# Reshaping an antibody against a Lactococcus DUF4649 protein

The target was a DUF4649 family protein from Lactococcus, possibly just one domain of it, and the binder was an antibody Fv. Every structure and outcome here was computed, and none was checked at the bench.

Target sequence: MLKLKIRMTNGGTYDDEFENVSEFVSLMLDDFPPMDDADEILDVEIDGEKYEFSGTANELYYELVNKK

Starting design: VH: EVQLVESGPALVKPTQTLTLTCSFSGFSLYPSRTADSWIRQPPGKALEWLALIPQKVSSRYITYSSSLKTRLTISKDTSKSQVVLTMTNMDPVDTATYYCARRYYSGNPGNIFFPLWGRGTLVTVSS VL: QPVLTQPPSASGTPGQRVTISCSGSSSNIGRAYVSWYQQVPGTAPKLLIYGNDKRRSGVPDRFSGSKSATSASLAISGLQSEDEADYYCAAWDNSLNDEYVFGGGTKLTVL

Predicted starting complex, target first:
Amino acid sequence: MLKLKIRMTNGGTYDDEFENVSEFVSLMLDDFPPMDDADEILDVEIDGEKYEFSGTANELYYELVNKK
Amino acid sequence: EVQLVESGPALVKPTQTLTLTCSFSGFSLYPSRTADSWIRQPPGKALEWLALIPQKVSSRYITYSSSLKTRLTISKDTSKSQVVLTMTNMDPVDTATYYCARRYYSGNPGNIFFPLWGRGTLVTVSS
Amino acid sequence: QPVLTQPPSASGTPGQRVTISCSGSSSNIGRAYVSWYQQVPGTAPKLLIYGNDKRRSGVPDRFSGSKSATSASLAISGLQSEDEADYYCAAWDNSLNDEYVFGGGTKLTVL
Repeated sequence: MLKLKIRMTNGGTYDDEFENVSEFVSLMLDDFPPMDDADEILDVEIDGEKYEFSGTANELYYELVNKK
Repeated sequence: EVQLVESGPALVKPTQTLTLTCSFSGFSLYPSRTADSWIRQPPGKALEWLALIPQKVSSRYITYSSSLKTRLTISKDTSKSQVVLTMTNMDPVDTATYYCARRYYSGNPGNIFFPLWGRGTLVTVSS
Repeated sequence: QPVLTQPPSASGTPGQRVTISCSGSSSNIGRAYVSWYQQVPGTAPKLLIYGNDKRRSGVPDRFSGSKSATSASLAISGLQSEDEADYYCAAWDNSLNDEYVFGGGTKLTVL
């Protein structure tokens, strides 16, 4: 279970969750990704544990695709 | 690719209940990210969204147009790859083309859009 | 009354730039993303723009979307005769409960 807190580039925050890292990675490559590449990632939780990360959604994608 | 096809009666009498079926071919790779909607359009008038049902209900709520909520029920039959809309107490003003449409992904609840639409089915409500 | 207000019609000649406005509120465009749909008469709507300004794959780059505060705009540059259609803006709205709302539509005529 991957849980994220996201800040949109045009304001506001929201939470999202993915069954696993693989689902997040695949969805970020889709024609209609779940978030903008430039959206800020405020918090990351993987399998109930905090994952230390700071950066954009695109940077998180590249960080997590390398763990796969 | 997934295709959507609406089916149901072309003619309904006033006060009757309309049942519409949206049949889709294929399956979603990401069922937690897939939802289906019904949208209607009276002849010569604007589009009107009616209802939305997530493919995986445990991940999202069913929602209805606030003005029509008491008359609408949306459900799905996963064994037949179908989404069903029921609308009670039909009236001539409900004459419209009814579309089903599918969205695939939105992590932000405010980022809803429909890339896939059926061809629509005209429902006429008349004596 | 449509929650999102569009001009009922717009027109232009081939090659011109036309804009279609969409006026909303803080409960929809001000907090949510805008999408634009094209509908050729007798056909289902087609998604053109999503996420305020992102073109769907296959949509010509002469179509562009923008958003400022509680309003949105669809611009069509290099107008062509096949652009003659109805255009709808849409957004998620939370004024009564969460629901999707369309603008009233704009009939674009190419002269």

Residues are numbered sequentially along each chain, without an antibody numbering scheme.

In the starting model, heavy-chain Y30 lay against the target's helical E23, S26 and L27. Heavy-chain R33 formed a salt bridge with target D16, hydrogen-bonded to the E17 backbone and touched L27. Heavy-chain F113 and P115 joined light-chain L47 and Y50 around the target's loop residue F32. Heavy-chain N108 rested on target M8 and Y14, with light-chain Y33 also on M8. Salt bridges linked heavy-chain K56 to target E19 and light-chain K54 to target D36. This was the first working design.

Mutant 1. Heavy-chain S32N+F113W changed a CDR-H1 serine that grazed target E23 and a CDR-H3 phenylalanine on target F32. Computed binding held level, and neither substitution was kept. N32 hydrogen-bonded to target E19 and W113 still covered F32, but heavy-chain K56 lost its bridge to E19. One polar contact may simply have replaced another.

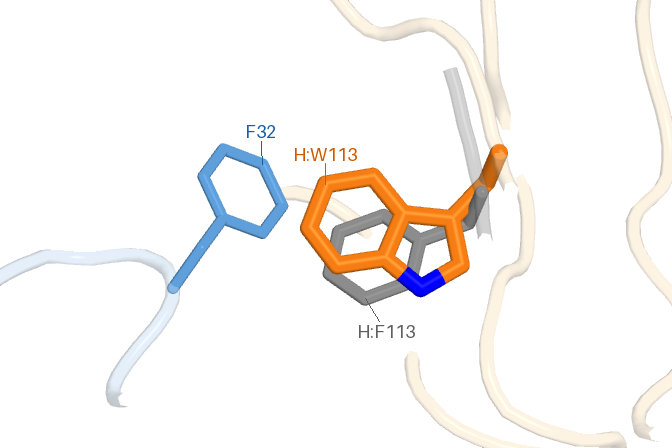
Heavy-chain F113W beside target F32, with the old side chain gray, the new one orange and target residues blue. Throughout, dashed lines are the polar contacts of just the one model drawn; the text counts only contacts that most of the models share.

Mutant 2. Heavy-chain N108E put an acid in CDR-H3 where asparagine had touched target M8 and Y14. The mutant was predicted to bind more weakly and was dropped. It had no reliable pose, but repulsion from the target's nearby D36 and D39 is a plausible cause.

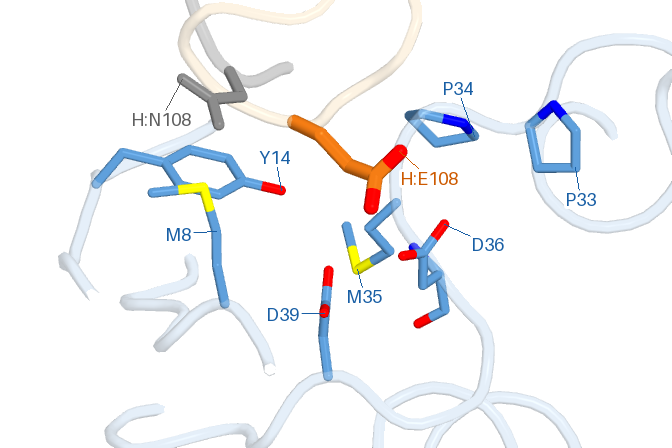
Heavy-chain N108E, overlaid on the earlier pose, near target M8, Y14, D36 and D39.

Mutant 3. Heavy-chain R33F + light-chain Y33L replaced the arginine on target D16, E17 and L27 and the CDR-L1 tyrosine on target M8. Computed binding went down, and the pair was discarded. The Fv could not be placed with confidence. Phenylalanine can supply neither the arginine's salt bridge nor its hydrogen bond, though the light-chain substitution may have contributed too.

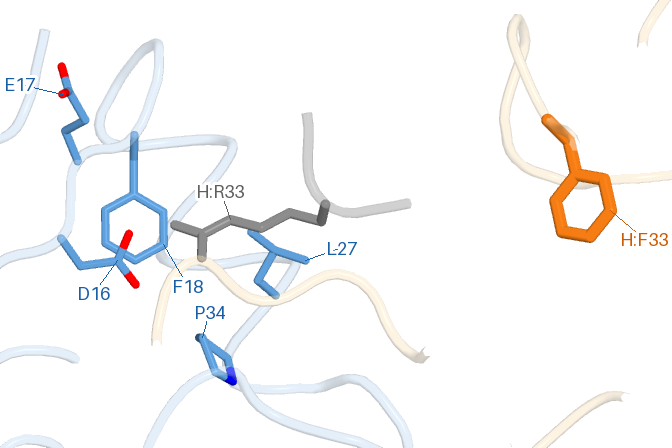
Heavy-chain R33F, overlaid on the earlier pose, with target D16, E17 and L27.

Mutant 4. Heavy-chain Y105R+N108R placed arginines in CDR-H3, replacing a tyrosine without a steady contact and the asparagine on target M8 and Y14. Predicted affinity was about the same, so the working design stood. R108 stayed on M8 and Y14 and formed salt bridges with target D36 and D39, while R105 brushed D16. Heavy-chain Y30 slipped off E23. Positive charge seemed to fit this acidic patch, without a net benefit.

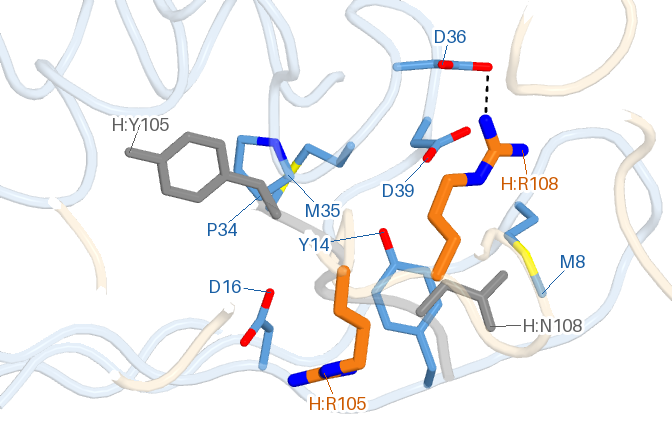
Heavy-chain Y105R+N108R with target M8, Y14, D16, D36 and D39.

Mutant 5. Heavy-chain R103K + light-chain Y33S altered a CDR-H3 arginine with no regular target partner and the tyrosine on target M8. No real change in binding was predicted, and both were left behind. Neither new side chain held a contact, but the heavy-chain G107 backbone gained a hydrogen bond to target D16. The tyrosine's packing looked dispensable here, or was compensated.

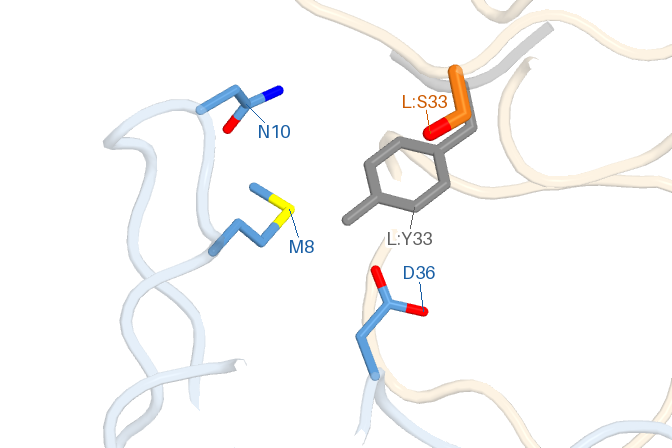
Light-chain Y33S near target M8, N10 and D36.

Mutant 6. Heavy-chain R33Y+R60E replaced the arginine bridging to target D16, plus a CDR-H2 arginine with no lasting contact. This was a predicted loss and was not retained. The pose was uncertain. As in mutant 3, an aromatic ring could not replace the charge at position 33, and R60E also made the Fv more negative against an acidic target. Either could have mattered.

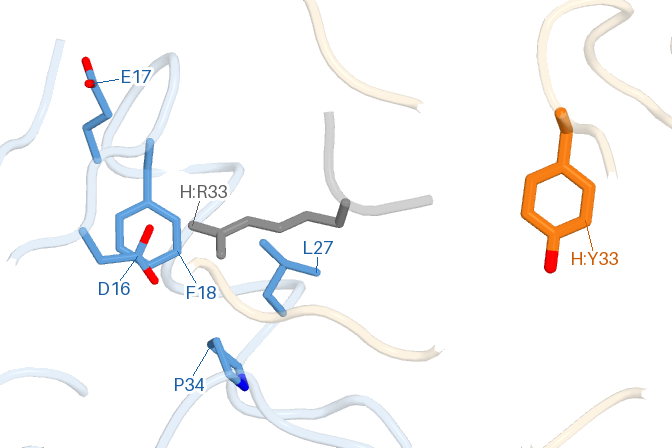
Heavy-chain R33Y, overlaid on the earlier pose, with target D16, E17 and L27.

Mutant 7. Heavy-chain Y30L+P109G swapped out the tyrosine on target E23, S26 and L27 and a CDR-H3 proline that skimmed target Y14. Computed binding scarcely moved, leaving the working design in place. Neither new residue engaged the target steadily. However, heavy-chain R33 reached E23 and light-chain Y33 hydrogen-bonded to target D39, perhaps offsetting the lost packing.

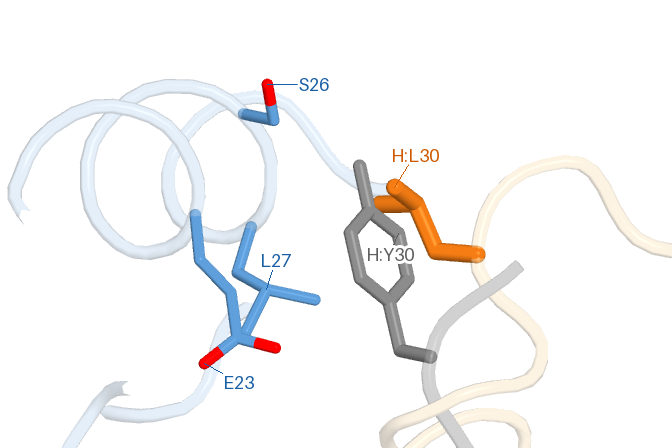
Heavy-chain Y30L beside target E23, S26 and L27.

Mutant 8. Light-chain D98A removed a CDR-L3 acid that had no consistent target contact. Affinity was expected to stay much as it was, and the substitution was not adopted. The alanine made no steady contact either. Heavy-chain Y30 left target S26 and heavy-chain K56 lost its bridge to E19, suggesting that those contacts counted for little.

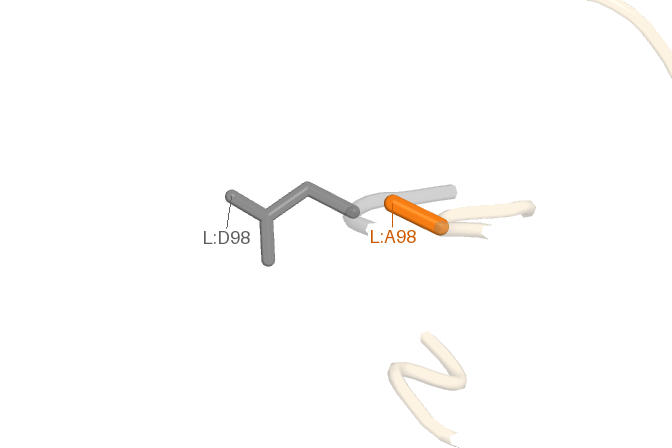
Light-chain D98A, with no target residue close enough to draw.

Mutant 9. Heavy-chain S106V+G110L added hydrophobic side chains at CDR-H3 positions that had no steady hold on the target. Computed binding went up, and this became the working design. V106 remained out of contact, L110 lightly touched target M8, and the heavy-chain K56 bridge disappeared. Such sparse contacts explain little. The pair may have favored a useful loop shape, since valine and leucine restrict the backbone more than serine and glycine do.

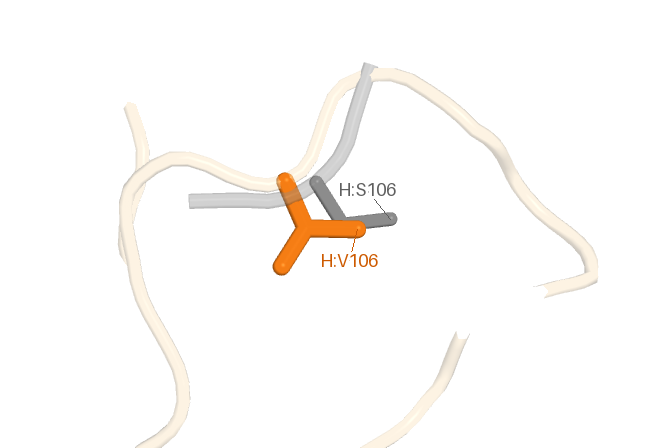
Heavy-chain S106V, with no target residue within drawing range.

Mutant 10. Heavy-chain R33P+Y105W replaced the arginine on target D16, E17 and L27 and a tyrosine that by now lay against target L27 and D30. A large predicted loss ruled the pair out. No dependable pose emerged. Proline removes the charge and constrains the CDR-H1 backbone, while tryptophan may have crowded the L27 surface. Their effects could not be separated.

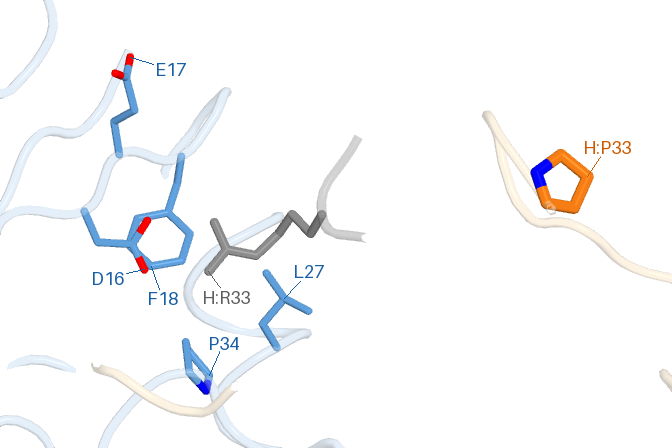
Heavy-chain R33P, overlaid on the earlier pose, with target D16, E17 and L27.

Mutant 11. Heavy-chain P115Y + light-chain Y33I changed the CDR-H3 proline on target F32 and the tyrosine on target M8. The mutant was predicted to bind far more weakly and was set aside. Its placement was unreliable. Because light-chain Y33 had been replaced without net cost in mutant 5, suspicion leans toward a bulky tyrosine crowding F32, although isoleucine was never tested alone.

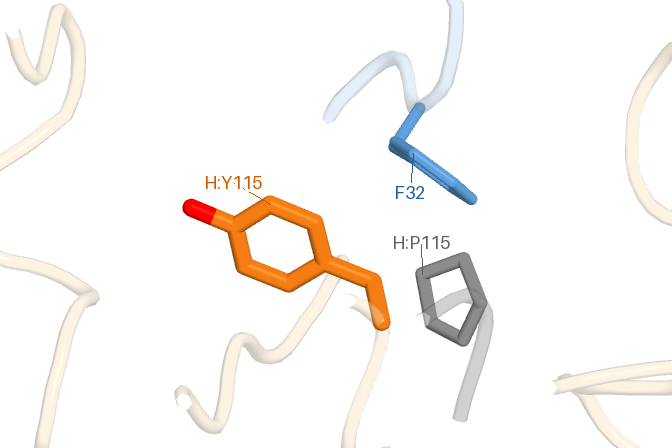
Heavy-chain P115Y next to target F32.

Mutant 12. Heavy-chain F113W + light-chain S57Y enlarged the ring on target F32 and a CDR-L2 serine that just reached target D31. The pair was expected to reduce affinity and went no further. The model did not settle on a trustworthy pose. W113 had been tolerated in mutant 1, so the trouble may have come from Y57, the combined bulk or the since-altered CDR-H3.

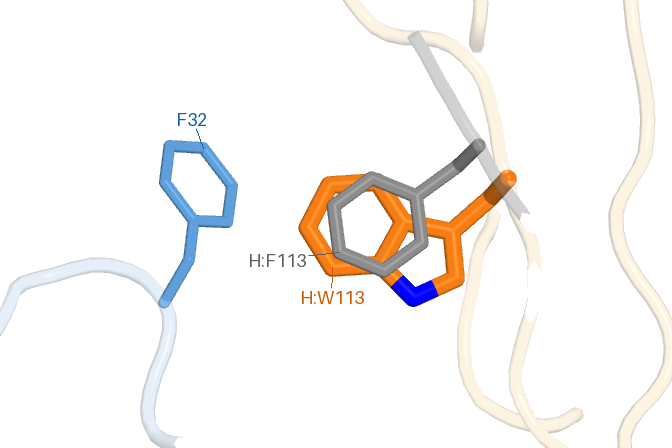
Heavy-chain F113W next to target F32.

Mutant 13. Heavy-chain Y30N + light-chain R56M replaced the tyrosine on target E23 and L27 and a CDR-L2 arginine now resting on target F32. Computed binding fell, so the working design was unchanged. N30 kept L27 and hydrogen-bonded to target D30. M56 still touched F32, but light-chain L47 no longer did. Looser packing around F32, or the lost positive charge, might explain the drop, especially as losing Y30 had been tolerated in mutant 7.

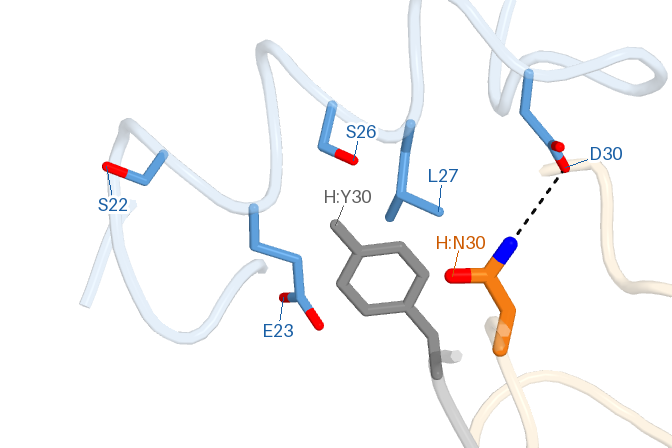
Heavy-chain Y30N with target E23, S26, L27 and D30.

Mutant 14. Heavy-chain Y105F + light-chain Y33S took the hydroxyl off the tyrosine on target L27 and D30 and shrank the tyrosine on target M8. The result was a predicted loss, and neither was carried forward. Both positions lost steady contact. Since Y33S had been tolerated in mutant 5, Y105 may have become important once it engaged the target, but the different backgrounds leave that unproven.

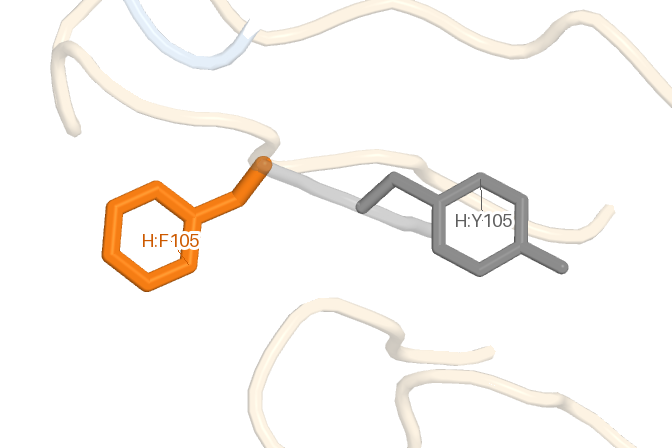
Heavy-chain Y105F, with the old binder overlaid on the new pose and no target residue near enough to draw.

Mutant 15. Heavy-chain V57K+Y104V changed a CDR-H2 valine with no stable contact and a CDR-H3 tyrosine that by then touched target F32. This mutant was predicted to bind more tightly and took over as the working design. V104 still met F32, while K57 found no steady partner. A smaller side chain may have fitted better beside F32, or the lysine may have added long-range attraction to the acidic target.

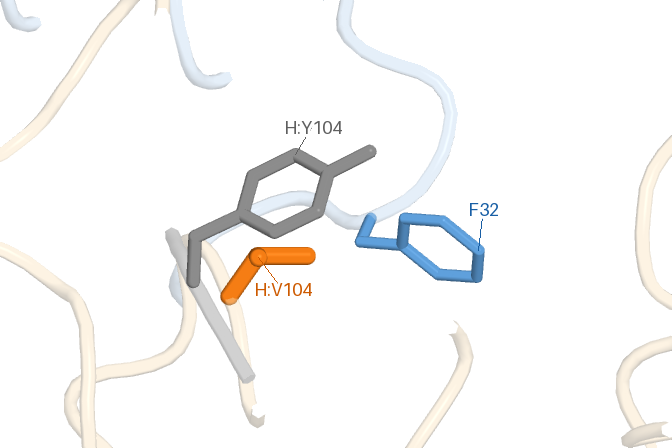
Heavy-chain Y104V beside target F32.

Mutant 16. Light-chain A32L enlarged a CDR-L1 alanine that had no persistent target contact. Computed binding went down sharply, and the alanine stayed. L32 only grazed target N10, while heavy-chain L110 lost the packing it had developed on target M8. The added bulk probably disturbed how CDR-L1 and CDR-H3 met this edge of the target.

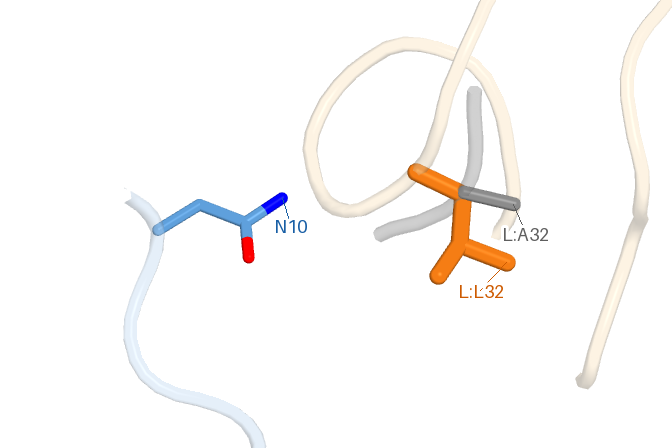
Light-chain A32L near target N10.

Mutant 17. Heavy-chain Q55E added a negative charge at a CDR-H2 position without a steady target contact. It was expected to enhance affinity and was kept. E55 found no target partner itself, but heavy-chain G107 gained a backbone-to-backbone hydrogen bond with target P34, and heavy-chain P109 settled on M8. The effect was presumably indirect, and the contacts do not show how it reached CDR-H3.

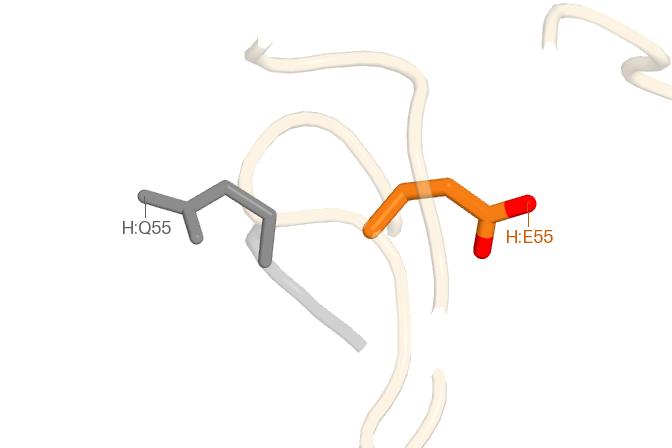
Heavy-chain Q55E, with no target residue close enough to show.

Mutant 17 was the best design overall, carrying heavy-chain Q55E+V57K+Y104V+S106V+G110L and an unchanged light chain. It was predicted to bind far more tightly than the start, with a confidently modelled interface.

Final design: VH: EVQLVESGPALVKPTQTLTLTCSFSGFSLYPSRTADSWIRQPPGKALEWLALIPEKKSSRYITYSSSLKTRLTISKDTSKSQVVLTMTNMDPVDTATYYCARRVYVGNPLNIFFPLWGRGTLVTVSS VL: QPVLTQPPSASGTPGQRVTISCSGSSSNIGRAYVSWYQQVPGTAPKLLIYGNDKRRSGVPDRFSGSKSATSASLAISGLQSEDEADYYCAAWDNSLNDEYVFGGGTKLTVL

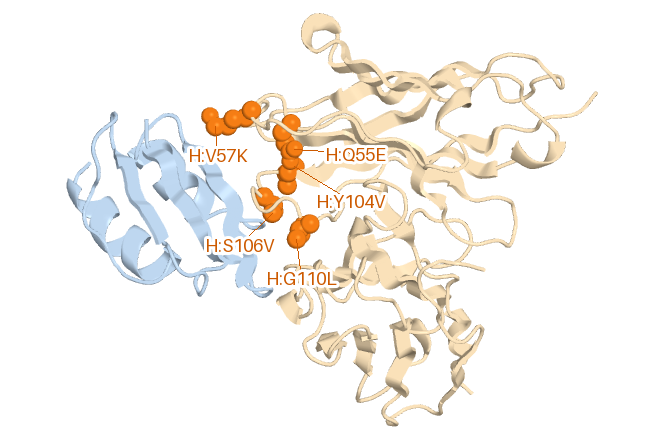
The whole final complex, with the target pale blue, the binder pale orange and side chains that differ from the start as orange spheres.

The predictions favored a close, largely hydrophobic enclosure of target F32, built from heavy-chain V104, F113 and P115 and light-chain L47, Y50 and R56. They also favored arginine at heavy-chain 33, facing target D16 and the E17 backbone. Every mutant lacking it lost computed binding, though each carried a second substitution. Tyrosines at heavy-chain 30 and 105 covered target L27 and its neighbors.

On the target's M8 and Y14 patch, the models favored a neutral CDR-H3 stretch of heavy-chain N108, P109 and L110, with G107 offering its backbone to target P34. Light-chain Y33 and the light-chain R31 backbone hydrogen-bonded to target T9 and N10 respectively, and light-chain K54 supplied a positive partner for D36.

The clearest things to avoid were an acid at heavy-chain 108 and a bulky residue at light-chain 32, with extra bulk around target F32 a more tentative risk. Additional salt bridges did not guarantee a predicted gain, and positions outside the contact surface deserved attention alongside those within it.